Changing a minibinder's side chains against an Acinetobacter AMP-dependent synthetase/ligase domain

The starting design is a 66-residue minibinder that lays one strand alongside a strand of its target, an AMP-dependent synthetase/ligase domain-containing protein from Acinetobacter. Its helices and loops rest on the surrounding surface. All structures and binding effects here come from evaluating computer models of the interface, and none is measured.

Target sequence: MMTALFERISLQAHQYPQREAVVTAQATLSYAELQRRIELLSASFMQLNLRRLTLWGVNSIDWIVVDLAAQKAGMTVIPVPLFFTAAQVRHLLSDSRTELLCILDESFSAPEWLLNLAKDMSRDEISI

Starting design: MEKELVRLRIGMDKDSPEEPFLVVEKEDAEEIIEEYKKTHEVLYSPEQKELAEERGSYFFIEIDED

Predicted complex (target, then binder):
């Protein structure tokens, strides 16, 4: 578990709540905002009571938030190389025994085969 | 009292045009990187890991030296 990072985020959010924590060309999150988003999403992930999450999406603020929130909820995160074909993603889900496919499709359109893959394999799916 | 900050690049594709940076205190960076890598290496088959590395599209976290 990532004890040091979550402890550091908590300390930074308390001591420097407005300090930039996650930065992209388009946006930033302060440490207070990062902590709040992680806590809210982590609580949702804990309600699913699943062990493994496969994460498909471009590098983004949402990528970091989902990754950290899932880890805080005690889940293992398996990132997906975006160039993987349908067959390669299917193998990844099977080999990893992933229970949840998380798709970040707001800023990068997921291919149609990916949106249907979890149903085809009887796995849970969320889109963010 | 003020500590030096560094940016950590995090993601799945080093050639992605937009990438997030996680801003941390410099003294914490190596421990954070180590923890992050440990949580993301599990569950790729050797074949899938080799393919991802061959294409430069694998999970990475590193200090942004630019």
């Amino acid at each position: 578990m990532m004890t040091a990072l979550f402890e550091r985020i908590s300390l930074q959010a308390h001591q420097y709540p407005q300090r930039e924590a996650v930065v992209t060309a388009q946006a930033t999150l302060s440490y207070a905002e990062l902590q709040r988003r992680i806590e809210l999403l982590s609580a949702s992930f804990m309600q699913l009571n699943l062990r493994r999450l496969t994460l498909w999406g471009v590098n983004s603020i949402d990528w970091i938030v989902v990754d950290l929130a899932a880890q805080k909820a005690g889940m293992t995160v398996i990132p997906v190389p975006l160039f993987f074909t349908a067959a390669q993603v299917r193998h990844l889900l099977s080999d990893s025994r992933t229970e949840l496919l998380c798709i970040l499709d707001e800023s990068f359109s997921a291919p149609e085969w990916l949106l249907n893959l979890a149903k085809d394999m009887s796995r849970d799916e969320i889109s963010i | 009292m003020e500590k030096e900050l560094v940016r950590l690049r995090i993601g799945m594709d080093k050639d992605s045009p937009e990438e997030p940076f996680l801003v941390v205190e410099k003294e914490d960076a190596e421990e954070i990187i180590e923890e992050y890598k440990k949580t993301h290496e599990v569950l790729y088959s050797p074949e899938q890991k080799e393919l991802a590395e061959e294409r430069g599209s694998y999970f990475f976290i590193e200090i942004d030296e630019d």

Binder F21 and V23 pair through their backbones with target V23 and A21. The binder's first helix lies against the target's N-terminal helix, with binder Y36, T39 and H40 hydrogen bonding to target D67 and Q71. Its second helix meets target F83, F84 and L92. Each trial alters the parent sequence, meaning the best design so far, and is compared with it. Residues below belong to the binder unless marked as the target's.

The first trial is P20V, at a strand position where proline touches target N59, S60 and I64. Predicted binding is improved, and V20 enters the parent sequence. Valine still meets target N59 and S60 and trades I64 for T24, while nearby E18 gains a backbone hydrogen bond to target N59. A likely reason is that valine's branched side chain suits an extended strand better than proline's ring.

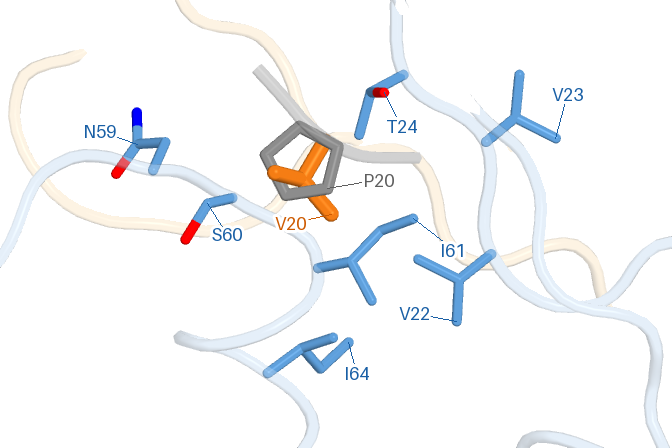
P20V beside target T24, N59, S60 and I64, with the old side chain gray, the new one orange and target residues blue. Throughout, dashed lines are the polar contacts of just the one model drawn; the discussion ignores those that don't recur across predictions.

Next comes I10M+E35R. I10 touches target I64, and E35 hydrogen bonds to the backbone of target T3 and A4. Predicted affinity falls. Methionine keeps the contact with target I64, but arginine only grazes target M1. The start of a helix exposes backbone NH groups that welcome a carboxylate, so losing this cap is the likelier cost.

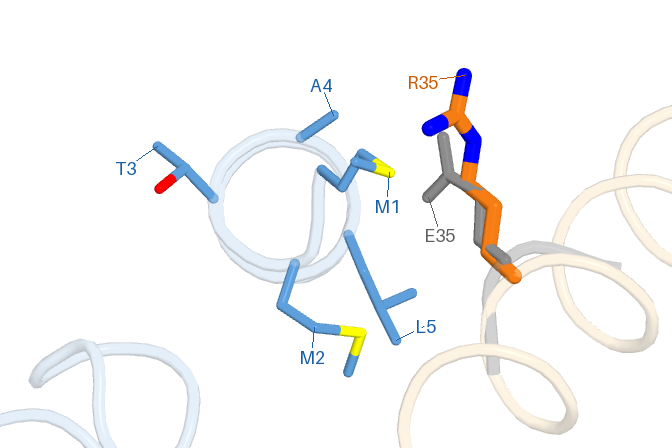
E35R near target M1, M2, T3, A4 and L5.

In L5I+Q48Y, the old leucine leans on target R19, and the glutamine meets target F84 and the backbone of Q88. Predicted binding is essentially unchanged, so the parent stays. Isoleucine loses hold of the target, whereas tyrosine lies against target F84, Q88 and H91, hydrogen bonding to the histidine. A loss and a gain may cancel.

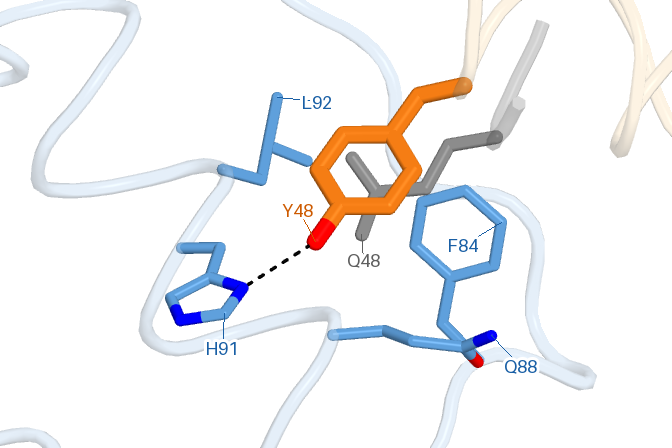
Q48Y among target F84, Q88, H91 and L92.

F21Y+S57T alters the phenylalanine paired with target V23 and a serine touching target P81 and F83. The predicted effect is negative. Tyrosine preserves the pairing and side-chain contact, while threonine retains only target F83. These small differences do not clearly explain the result.

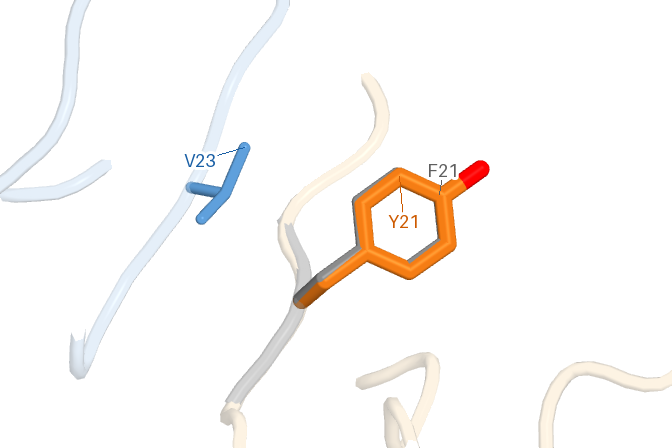
F21Y beside target V23.

V20T+L43G+Q48S changes the valine against target T24, N59 and S60, a leucine at the fringe of the interface, and the glutamine by target F84 and Q88. The combination is predicted to weaken binding. Threonine hydrogen bonds to the backbone of target S60 and reaches I64 but leaves N59. Glycine stays peripheral, and serine loses the bond to target Q88. Reduced nonpolar surface may contribute, though the three effects cannot be separated.

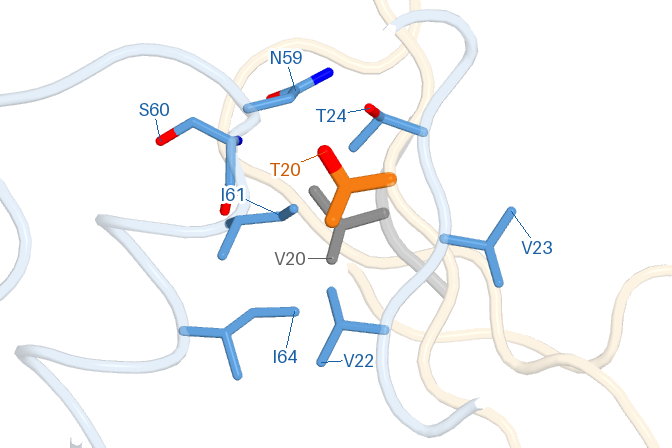
V20T among target T24, N59, S60 and I64.

V20A+E31L replaces the same valine, along with a glutamate resting on target A4. Predicted binding is reduced. Alanine touches target S60 and I64 but not T24 or N59, and leucine finds no lasting partner. E35 also loses its capping bonds, so the cost could lie at either site.

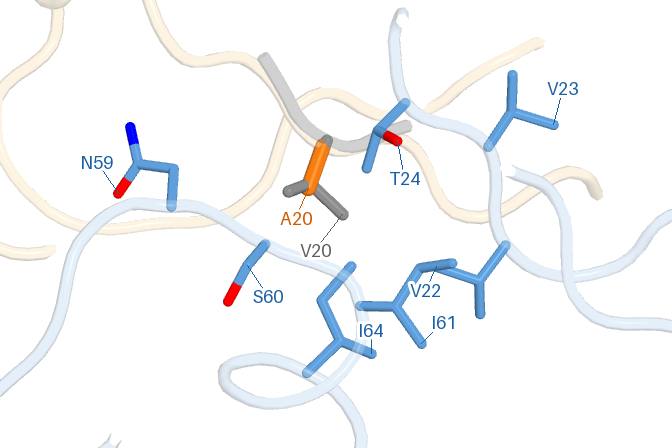
V20A near target T24, N59, S60 and I64.

The residues replaced in F21L+E31Q+I32E touch target V23, A4 and L5, respectively. Predicted affinity drops. L21 keeps the backbone pairing without the side-chain contact. Q31 and E32 both turn to target R8, with E32 forming a salt bridge. That charge pair probably cannot repay the lost nonpolar contacts, including the one between L22 and target L5.

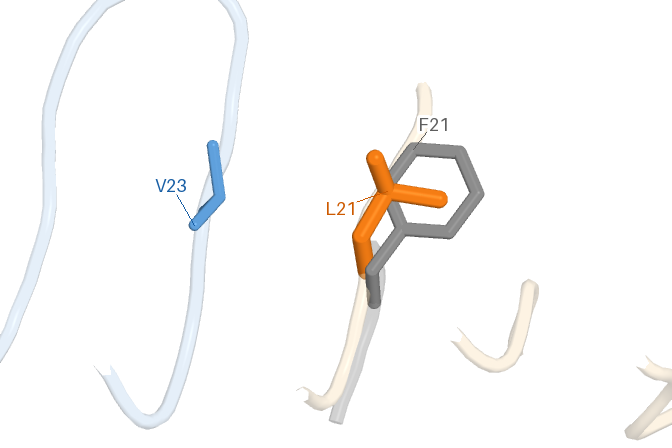
F21L next to target V23.

E19G+F21W changes a loop glutamate that only brushes target V23, T24 and A25, and the phenylalanine over target V23. The predicted effect is neutral, and neither change is kept. Glycine remains marginal, while tryptophan holds the pairing and extends to target T24. There appears to be room for a larger ring here.

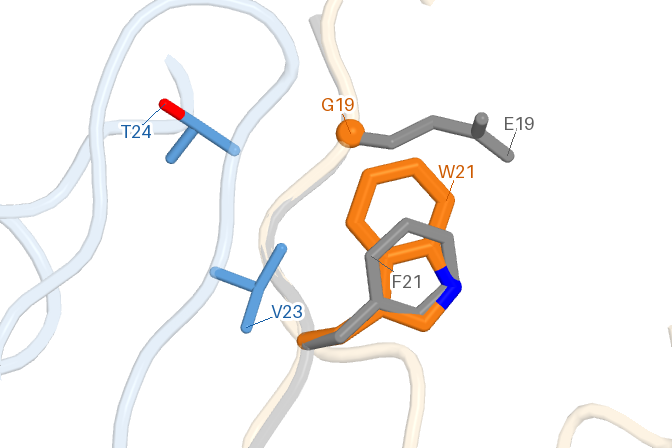
F21W and E19G with target V23 and T24.

In F21Y+E25R+R55L, the phenylalanine sits on target V23, E25 hydrogen bonds to target Q12 and forms a salt bridge with target R19, and R55 lies against target F83. Together they are predicted to weaken binding. Y21 and L55 keep their partners, but R25 loses both polar interactions. A positive charge near target arginines is a plausible cause, although F21Y also appeared in an earlier unfavorable pair.

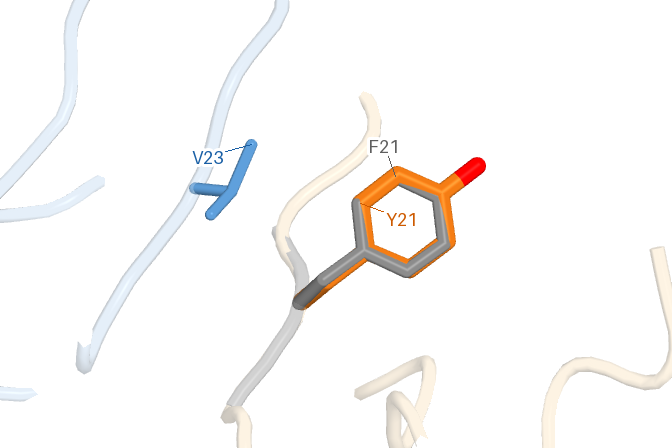
F21Y against target V23.

D28A+S57A+D66N replaces an aspartate salt-bridged to target R8, the serine by target P81 and F83, and a terminal residue away from the interface. Predicted binding is about the same, and the parent is retained. A28 still touches target R8, A57 keeps only target F83, and N66 stays out of contact. The D28 salt bridge seems dispensable.

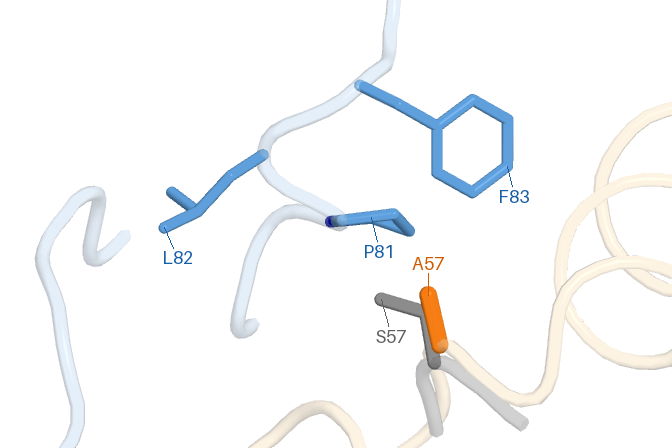
S57A near target P81, L82 and F83.

I10V+E18Y changes the isoleucine against target I64 and a loop glutamate that touches target N59 and bonds to it through the backbone. Predicted affinity rises, and both changes join the parent sequence. V10 makes only faint contact, but V20 now reaches target I64. Y18 keeps the bond to target N59 and also covers target V58. The ring may bury more of this loop, or the smaller valine may let its neighbors settle.

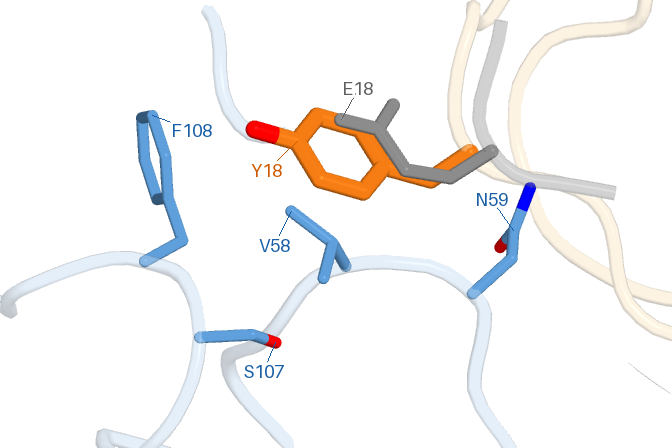
E18Y beside target V58, N59, S107 and F108.

In E19Y+Y44I, the glutamate is peripheral, while Y44 touches target I78, P81 and L92 and hydrogen bonds to the backbone of target P79. The predicted effect is negative. Y19 stays at the margin, and I44 retains only target L92. Isoleucine lacks tyrosine's reach and hydroxyl, which probably accounts for the decline.

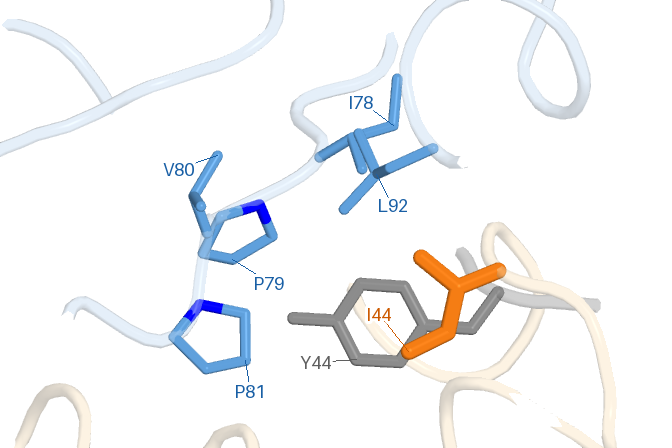
Y44I with target I78, P79, P81 and L92.

T39K replaces a threonine that touches target M2 and hydrogen bonds to target Q71. Predicted binding is unchanged, so threonine stays. Lysine lies along target M1, M2 and Q71 without that bond, but H40 now bonds to target Q71, perhaps compensating.

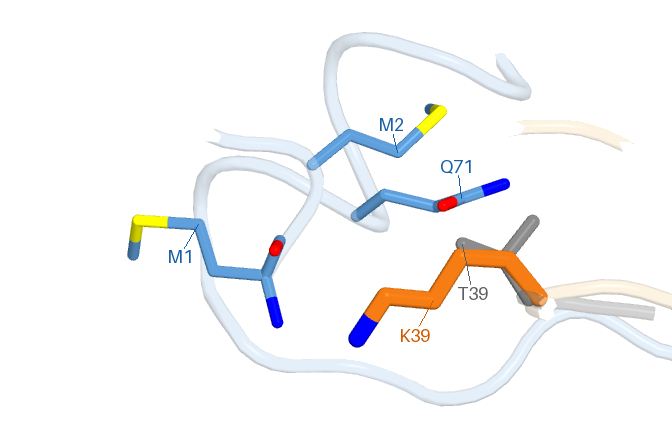
T39K near target M1, M2 and Q71.

L5M+D28A+V42G alters the leucine on target R19, the aspartate paired with target R8, and a loop valine with no regular target partner. This set is predicted to strengthen binding and becomes the parent sequence. M5 and A28 still touch those arginines, and G42 stays off the target. Around them, E25 switches its salt bridge from target R19 to R8, R7 pairs with target E20, and Q48 hydrogen bonds to target D95. The benefit may come from this rearrangement, but no single change can be credited.

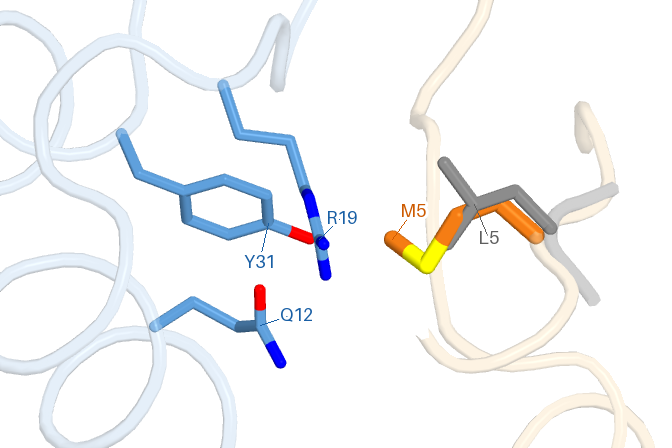
L5M among target Q12, R19 and Y31.

Y18E+Q48L replaces the tyrosine, now against target V58, N59 and F108, and the glutamine by target L92 and D95. Predicted affinity holds steady, leaving the parent in place. E18 loses only target F108. Leucine gives up the hydrogen bond but meets target F84, H91 and L92, while S45 bonds to target D95 instead. Either these shifts balance or the tyrosine ring is not essential.

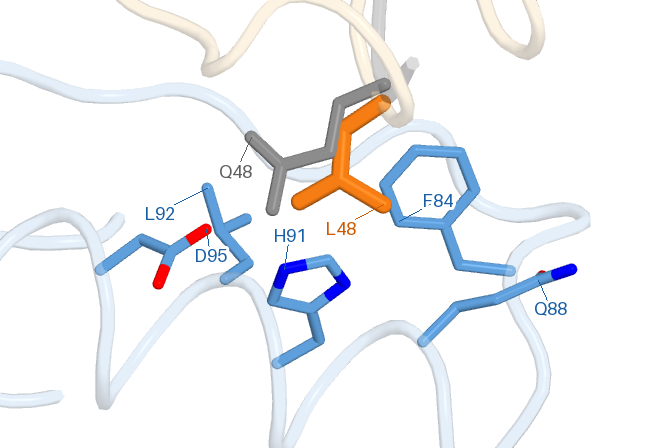
Q48L among target F84, Q88, H91, L92 and D95.

In E2Q+Y18K+S45L, E2 forms a salt bridge with target R19, Y18 covers target V58, N59 and F108, and S45 just skims target D95. Predicted binding is sharply reduced. Q2 disengages, K18 keeps only target V58 and the backbone bond to N59, and L45 presses on target H91 and D95. T39 also loses target Q71, and H40 loses target P79. The E2 salt bridge has disappeared in neutral trials too, so it is unlikely to be the whole story. Leucine against a charged aspartate and poorer coverage by lysine may both contribute.

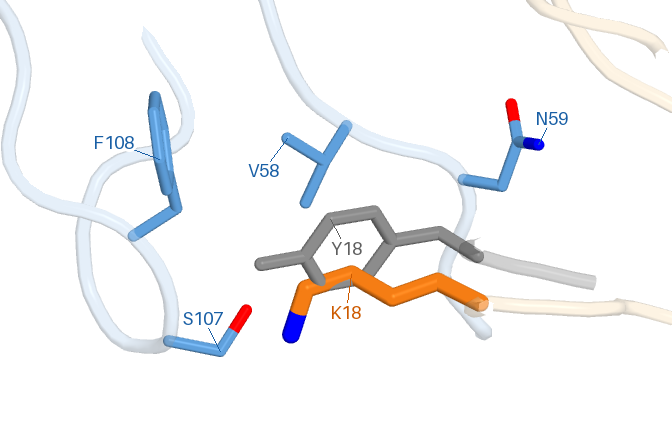
Y18K beside target V58, N59, S107 and F108.

The best design overall carries L5M+I10V+E18Y+P20V+D28A+V42G. Its predicted binding is much stronger than that of the starting design, and its interface is modelled with confidence.

Final design: MEKEMVRLRVGMDKDSPYEVFLVVEKEAAEEIIEEYKKTHEGLYSPEQKELAEERGSYFFIEIDED

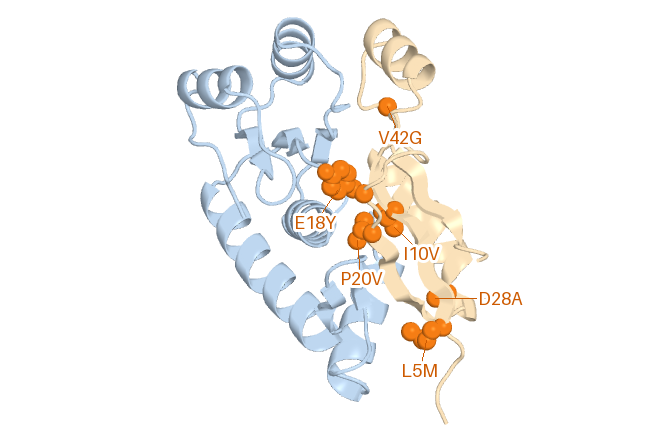
The final complex, with the target pale blue, the binder pale orange and side chains that differ from the start shown as orange spheres.

For this target, the predictions favor a strand paired with target A21 and V23, with valine at binder position 20, the only gain traced to a single change. Position 21 does well with phenylalanine and tolerates tryptophan, whereas every set containing tyrosine or leucine there fares worse. At 18, tyrosine belongs to the best design and glutamate can be accommodated, but lysine is suspect.

The predictions also favor glutamate at 25, facing the target's arginines, and at 35, capping its N-terminal helix. Arginine at either is best avoided. Position 32 appears to need a nonpolar side chain against target L5, and 44 a tyrosine that reaches the backbone of target P79, while a small polar residue is the safer choice at 45. Positions 28, 39 and 48 allow more variety. M12, Y36, H40, L51 and F59 make further contacts but are untested, and most of these preferences remain inferences from changes made together.